# Editing a minibinder against DNA polymerase III subunit psi

The target is DNA polymerase III subunit psi from Shewanella.

Target sequence: MNSYLHAMGITEWQPKSAQITEGLWLLSDNSAEVSLEHPLVQEVLKLLDVDSRDCQIASSDTAAKIASANVLWDMRAQAQTGRLRSQPLPMLCQSAQGKRDLWQQIWQLQVQQQQ

Starting minibinder: MEEEKKRKRKAAARALLRSFMKQFRKLMKKLKKAAKKAAGGSEEAKKEVRKLQKKLRKMYKITQKLFDLLPA

Structure prediction before any mutation:
Amino acid sequence: MNSYLHAMGITEWQPKSAQITEGLWLLSDNSAEVSLEHPLVQEVLKLLDVDSRDCQIASSDTAAKIASANVLWDMRAQAQTGRLRSQPLPMLCQSAQGKRDLWQQIWQLQVQQQQ
Amino acid sequence: MEEEKKRKRKAAARALLRSFMKQFRKLMKKLKKAAKKAAGGSEEAKKEVRKLQKKLRKMYKITQKLFDLLPA
């Protein structure tokens, strides 16, 4: 199914009725790997001018219920949503290319906010 | 001793990165204003757009290097 059918409201996929549509969410396959106190997470949130008190972490079934507009940062191995997307946090911390890719997204988001 | 020096360099890099992000936002506002005038045909505004774009490209490269210094 292509983007034309989706744009017309004809889709192979229908959104679930019980979506979480509030808050800002960080998604992970394993919530034990992500903390709002993690140094890299703290710096990314500060660079985005986002209060960590407005953020929550979700994984598994809860992550599936979160509306895409409320996903701030998707850190799942198959990250497909969110304003920011990266590989899992432990891998990201050891990857220069992963950090450079994340930085490009942070920069582009700032450019979009100024339009 | 070596840990303290490393910690200070990381803290300085974080502070500098945040300062550049504030400056970036200011330059983007100037670019938006100059771009409107340039679309109206102003040659002075077209030169300002080019100048601001050059500054922004330099800032991107610098901030990328600073971001690489963030905690692994």

Every structure and outcome below reflects how a prediction model sees the interface, and none comes from a lab measurement.

## R25K

R25, on the binder's first helix, hydrogen bonds to the target's Q110 and to the backbone of its L47. With lysine in its place, computed binding goes up sharply, and this variant becomes the parent sequence, the base for further edits.

K25 trades those bonds for a salt bridge with target D49, while binder M28 loses touch with target V111. A slimmer side chain may fit here better than arginine's broad tip, though how much the salt bridge itself adds is uncertain.

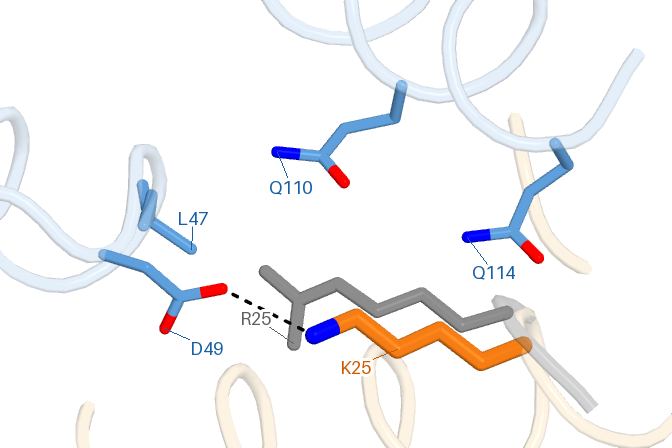
R25K is shown with the old side chain in gray, the new one in orange, and target L47, D49, Q110 and Q114 in blue. These views use one predicted model apiece and draw its polar contacts as dashes; the text follows the consensus of the predictions, so the two can differ.

## F24N + Q64Y

F24 on the first helix lies against target W107, Q110 and V111, and Q64 on the second rests on target R100 and W103. Computed binding goes down when both are replaced, so the parent sequence stays.

N24 reaches only W107. Y64 keeps its neighbors and hydrogen bonds to the backbone of target A96, but binder T63 loses its hydrogen bond to W103 and binder D68 its salt bridge to R100. Either a polar asparagine on a greasy surface or a bulky tyrosine disturbing nearby bonds could be responsible.

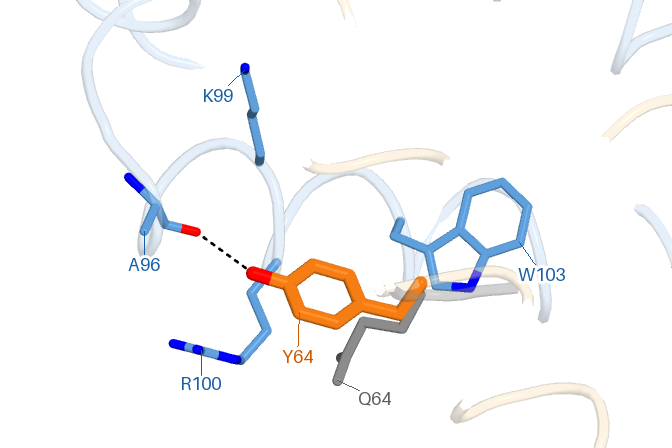
Q64Y appears with target A96, K99, R100 and W103.

## M59I

M59, on the second helix, leans on target W107. Isoleucine makes computed binding go up and joins the parent sequence.

I59 touches the same tryptophan, so the contacts alone do not explain the gain. One possibility is that a stiffer, branched side chain gives up less freedom when it settles against the ring.

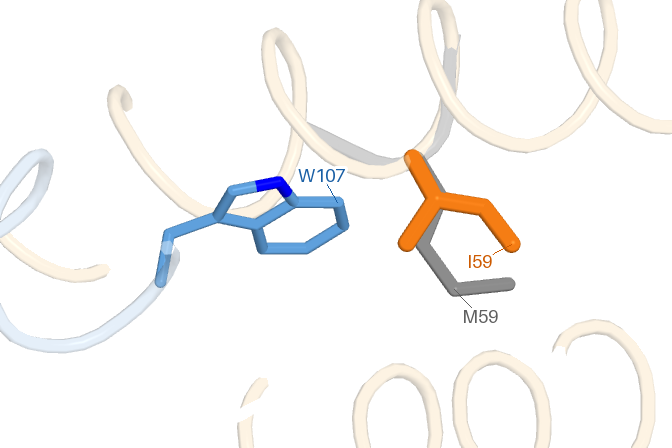
M59I sits beside target W107.

## K32R + L70M

K32 on the first helix only grazes target Q114 and Q115. L70 on the second touches target L40 and E43, and its backbone hydrogen bonds to target K99. Computed binding holds about level, and neither edit is kept.

R32 gains a hydrogen bond to the backbone of Q114, while M70 gives up L40 and keeps the rest. These changes may cancel, or each may matter little.

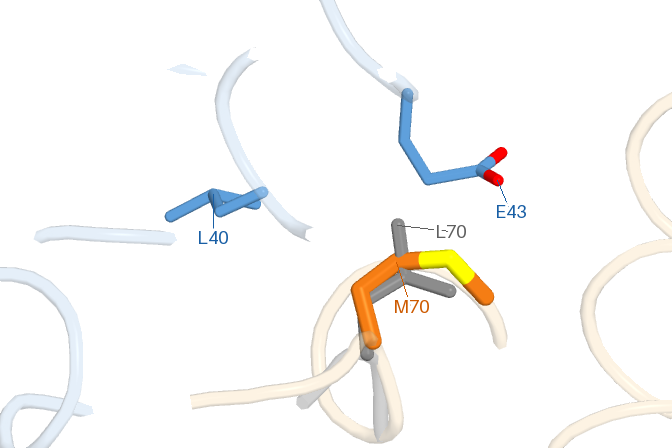
L70M is drawn with target L40 and E43.

## F24A + M28Q

These positions lie a turn apart on the first helix, where F24 covers target W107, Q110, V111 and Q114, and M28 touches Q114. Computed binding goes up, and both edits enter the parent sequence.

A24 still meets W107 and V111, and Q28 lies against target V111 and Q112. Binder M21 shifts from Q110 to V111, binder K25 picks up Q110, and binder R14 forms a salt bridge with target E43. Removing the large ring may let the helix settle differently, but the credit belongs to the pair.

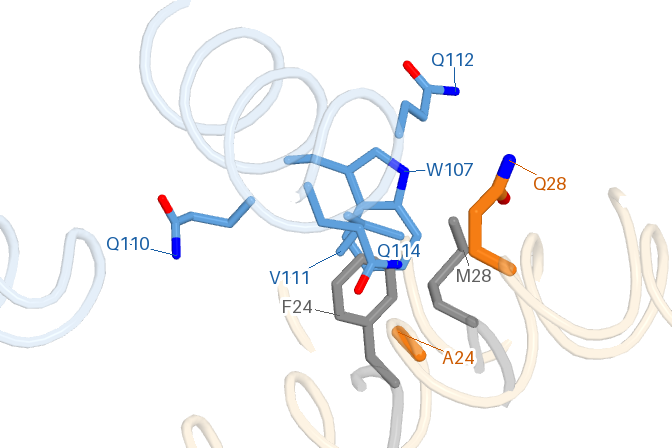
F24A + M28Q is shown with target W107, Q110, V111, Q112 and Q114.

## R18A + Q64T

R18 on the first helix forms a salt bridge with target E43 but also sits near the like charge of target K46. Binder Q64 contacts target R100 and W103. The variant leaves computed binding about where it was and is set aside.

A18 makes no lasting contact, and T64 keeps both of glutamine's neighbors. Losing an attraction and a repulsion together at position 18 may be an even trade.

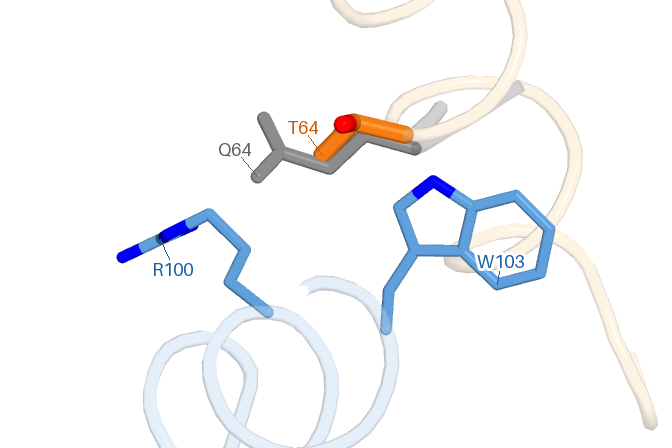
Q64T lies next to target R100 and W103.

## K32N + D68L

Binder K32 now just brushes target Q112, while D68, on the second helix, hydrogen bonds through its backbone to target K99. With these edits computed binding goes up, and the parent sequence takes both.

N32 has no consistent partner, whereas L68 nestles against target A96, K99 and R100. Lysine and arginine have long hydrocarbon stems, so a leucine can suit even a positively charged patch. That is a plausible source of the gain, although no variant separates these edits.

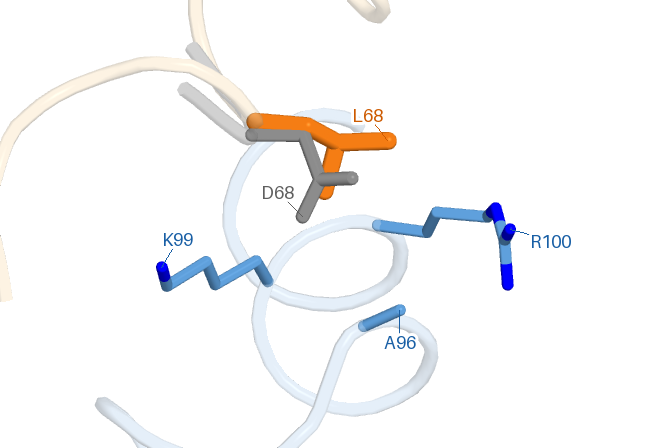
D68L is pictured among target A96, K99 and R100.

## M1S + Q64T

M1, at the binder's tip, has no regular contact with the target, and Q64 still rests on target R100 and W103. Computed binding is essentially unchanged, so the parent sequence stands.

S1 also stays out of the interface, and T64 touches the same pair as before. Threonine again looks like an adequate substitute with no advantage.

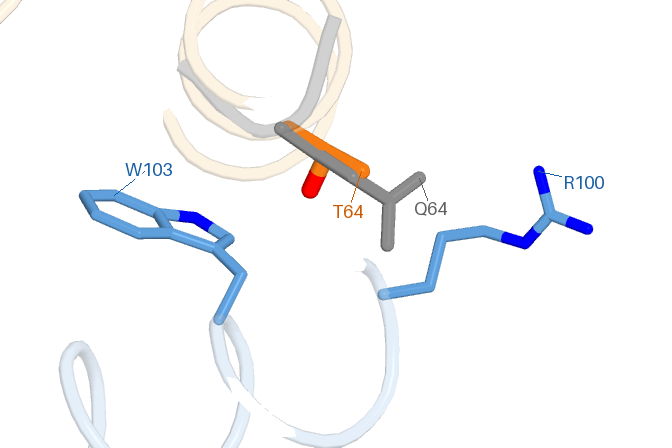
Q64T is shown against target R100 and W103.

## A24Y + Y60S

A24 sits against target W107 and V111, and Y60 on the second helix spreads over target W103, Q104 and W107. Computed binding goes down steeply, and the variant is dropped.

The prediction no longer places the binder reliably, so there are no new contacts to interpret. Tyrosine may crowd the space around position 24, serine may leave the tryptophans poorly covered, or both.

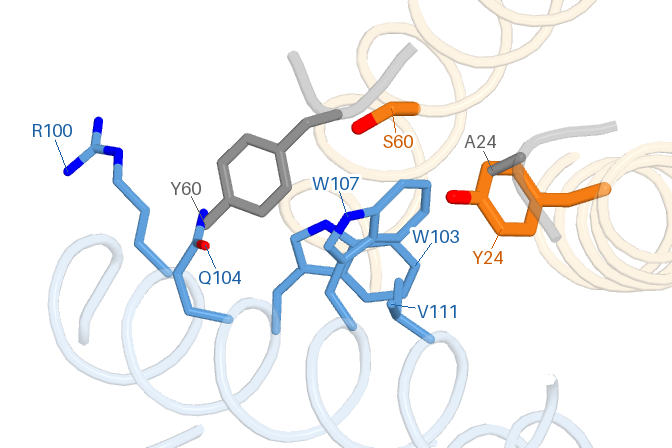
A24Y + Y60S appears with target R100, W103, Q104, W107 and V111.

## T63H + F67W

On the second helix, T63 touches and hydrogen bonds to target W103. F67 fills a largely hydrophobic pocket formed by target L40, V44, L47, K99, L102, W103 and I106. Enlarging both sends computed binding far down, and neither edit is kept.

H63 retains the hydrogen bond and also reaches target L47 and W107. W67 bonds to the backbone of K99 but loses L102 and I106, while binder L17 and M21 both come away from W103. The larger rings may wedge the surfaces apart.

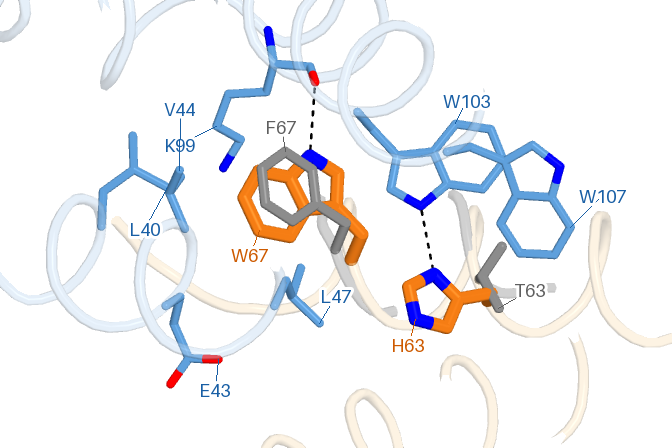
T63H + F67W is drawn with target L40, E43, V44, L47, K99, W103 and W107.

## L70I

In the current parent sequence, L70 touches only target E43. Swapping it for isoleucine makes no real difference to computed binding, and leucine stays.

I70 adds contact with target L40, and the backbones of binder residues 68 and 70 hydrogen bond to target K99. Extra contacts do not always improve a prediction, and these similar side chains seem to serve about equally.

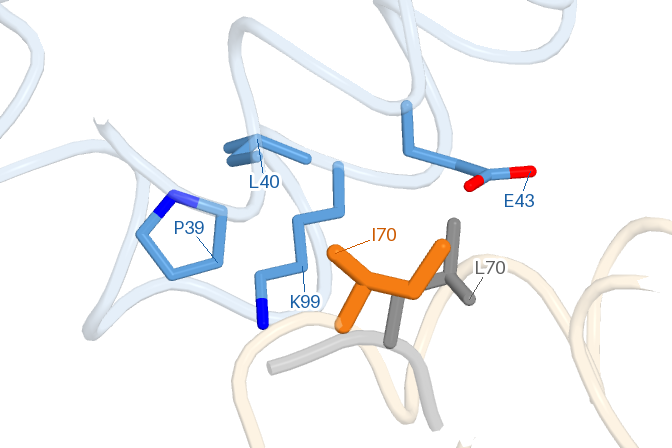
L70I sits among target P39, L40, E43 and K99.

## K5M + K26R

K5 and K26 both lie on the binder's first helix, and neither engages the target consistently. Computed binding stays about the same, and the edits are left behind.

M5 and R26 find no stable partners either, which probably explains the lack of effect.

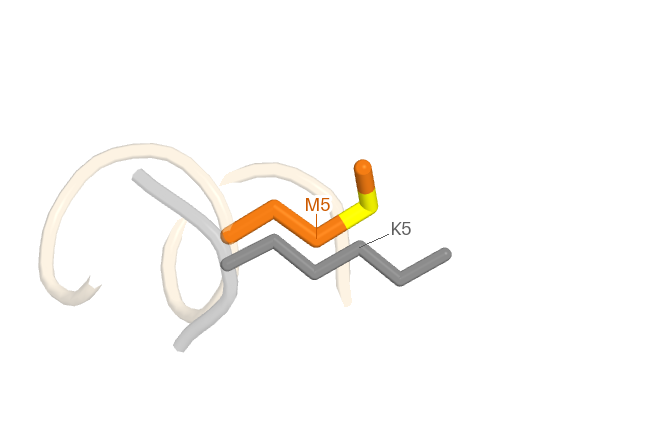
K5M is shown with no target residue near enough to draw.

## T63L + F67W

This variant puts leucine in place of T63, the hydrogen bond partner of target W103, and tryptophan in place of the pocket-filling F67. Computed binding goes down, leaving the parent sequence as it is.

L63 touches target W103 and W107 without the hydrogen bond. W67 bonds to the backbone of target K99 but misses target L102, and binder L17 again loses W103. Tryptophan may be too large for the pocket, though both variants that carry it also change position 63.

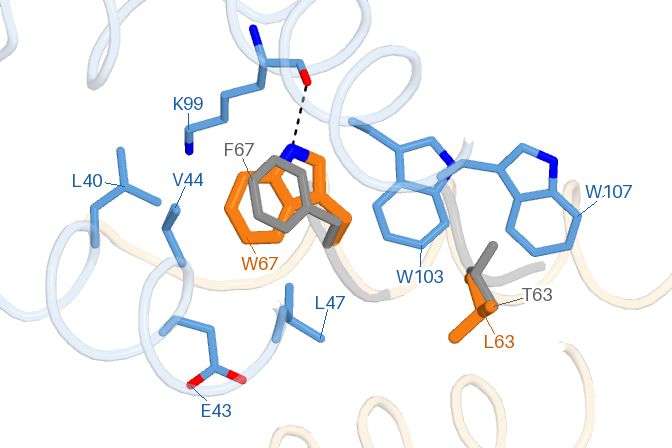
T63L + F67W appears with target L40, E43, V44, L47, K99, W103 and W107.

## L70I + P71T

Near the end of the second helix, L70 contacts target E43 and P71 only skims target P39 and L40. Computed binding goes up, and both edits pass into the parent sequence.

I70 stays on E43, while T71 lies against L40, E43 and target K99, with a backbone hydrogen bond to K99. Elsewhere, binder R18 takes over from K25 in the salt bridge with target D49, binder F67 loses L40, and binder L68 loses target R100.

Because L70I alone changes little, P71T probably drives the gain, perhaps with help from its neighbor. Replacing the rigid proline may let the end of the helix approach the target.

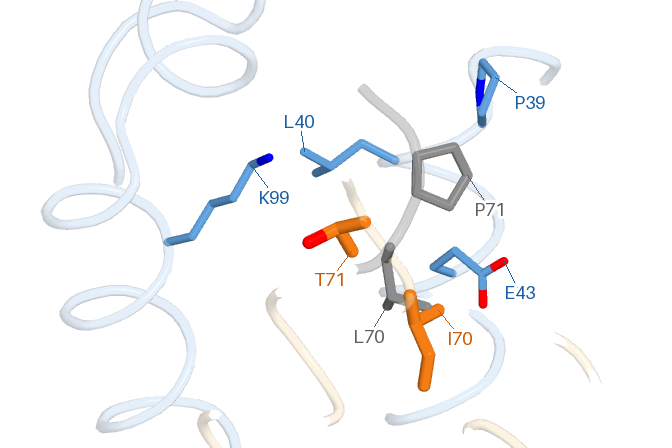
L70I + P71T is pictured with target P39, L40, E43 and K99.

## K25Q

Binder K25 now runs alongside target Q110, V111 and Q114, with a backbone hydrogen bond to Q114. With glutamine, computed binding holds steady, and lysine is retained.

Q25 touches V111 and hydrogen bonds to the backbone of Q110. In this parent sequence, the position seems not to need a positive charge.

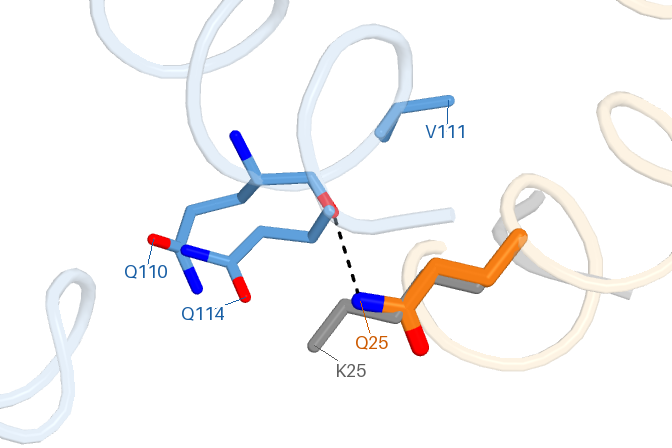
K25Q lies beside target Q110, V111 and Q114.

## L17R

L17 on the first helix rests against target L47 and W103. Arginine leaves computed binding roughly unchanged and is not adopted.

R17 preserves both contacts, probably through its hydrocarbon stem, and adds a salt bridge with target E43. Binder R18 loses its bridge to target D49, however, which may offset the addition.

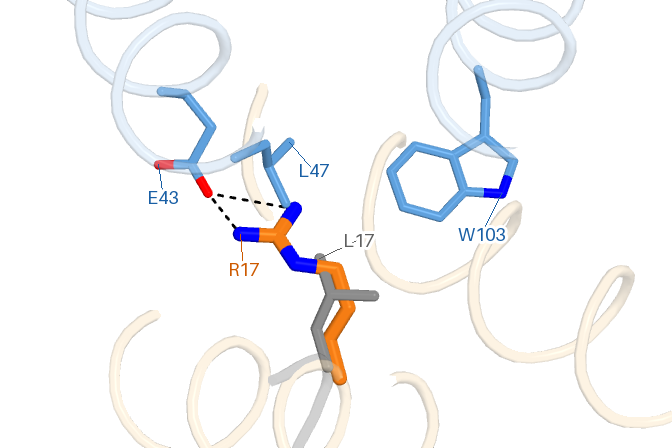
L17R is shown with target E43, L47 and W103.

## R14Y + K29E

On the first helix, R14 forms a salt bridge with target E43 close to the positive target K46, and K29 touches target Q114. Computed binding hardly moves, so the parent sequence remains.

Y14 lies against target K46 and L47, E29 drops out of the interface, and binder M21 shifts from target W107 and V111 to Q110. New packing and relief from charge repulsion may balance the losses.

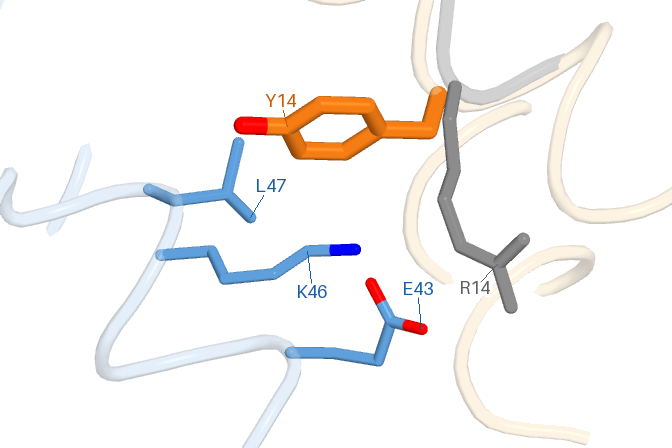
R14Y appears next to target E43, K46 and L47.

## Y60V

Binder Y60 spans target W103, Q104 and W107. Computed binding is about the same with valine, and tyrosine stays.

V60 touches only W107, so a small hydrophobic side chain appears sufficient. This suggests that the steep fall with A24Y + Y60S involves more than losing the ring at position 60, perhaps serine's polarity or the bulk at position 24.

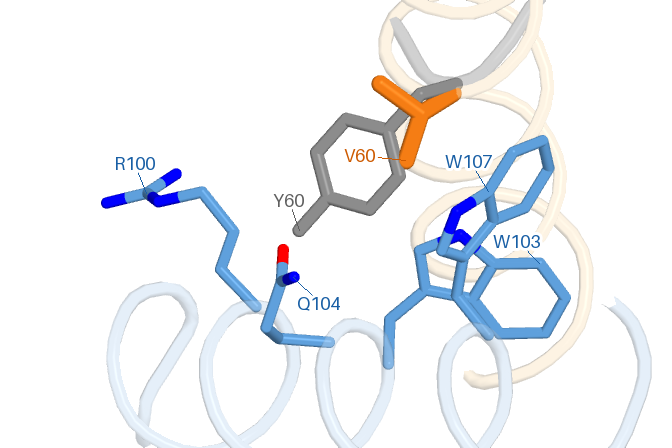
Y60V is drawn with target R100, W103, Q104 and W107.

## R18Y + Q64K

Binder R18 pairs with target D49 and hydrogen bonds to the backbone of target K46, while Q64 contacts target R100 and W103. There is no clear change in computed binding, and the variant is not kept.

Y18 rests on target K46 and L47, and K64 keeps glutamine's neighbors. Packing at position 18 seems able to stand in for the polar bonds.

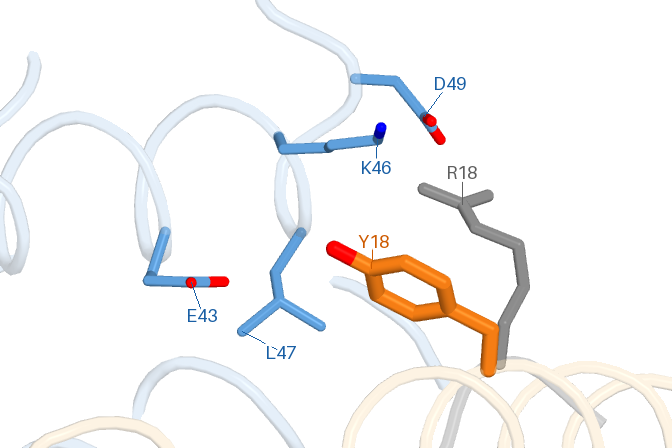
R18Y sits among target E43, K46, L47 and D49.

## The final design

The best design is the parent sequence left by the L70I + P71T variant. It carries F24A + R25K + M28Q + K32N + M59I + D68L + L70I + P71T. Its computed binding is far above that of the start, and its interface is predicted with confidence.

Final sequence: MEEEKKRKRKAAARALLRSFMKQAKKLQKKLNKAAKKAAGGSEEAKKEVRKLQKKLRKIYKITQKLFLLITA

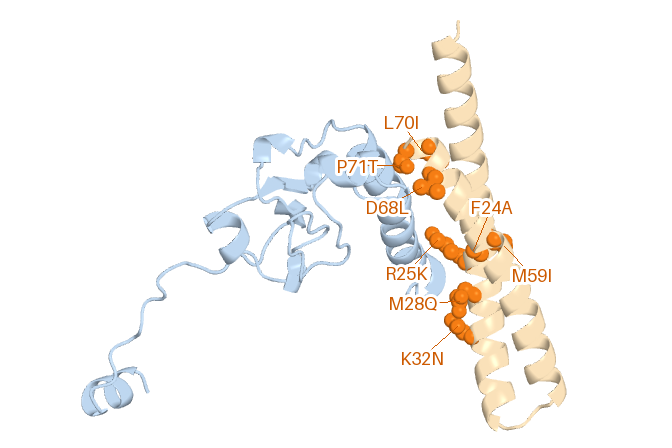
The whole final complex shows the target in pale blue and the binder in pale orange, with side chains that differ from the start as orange spheres.

## What this target wants from a binder

The predictions favor hydrophobic cover for target W103 and W107, supplied by binder L17, M21, A24, L56, I59 and Y60, with valine also acceptable at 60. Beside them, binder T63 hydrogen bonds to W103, and F67 fills the pocket lined by target V44, L47, K99, W103 and I106.

Around target V111, they favor a small alanine at binder position 24 paired with glutamine at 28, and lysine or glutamine at 25 in place of arginine. Around target K99, they favor threonine over proline at binder position 71 and probably leucine over aspartate at 68. Individual salt bridges look negotiable, since binder positions 14 and 18 accept uncharged replacements with little predicted change.

The combinations to avoid are tryptophan at binder position 67 with a larger residue at 63, asparagine at 24 with tyrosine at 64, and tyrosine at 24 with serine at 60. Each alters the cover on the target's tryptophans, and each makes computed binding go down.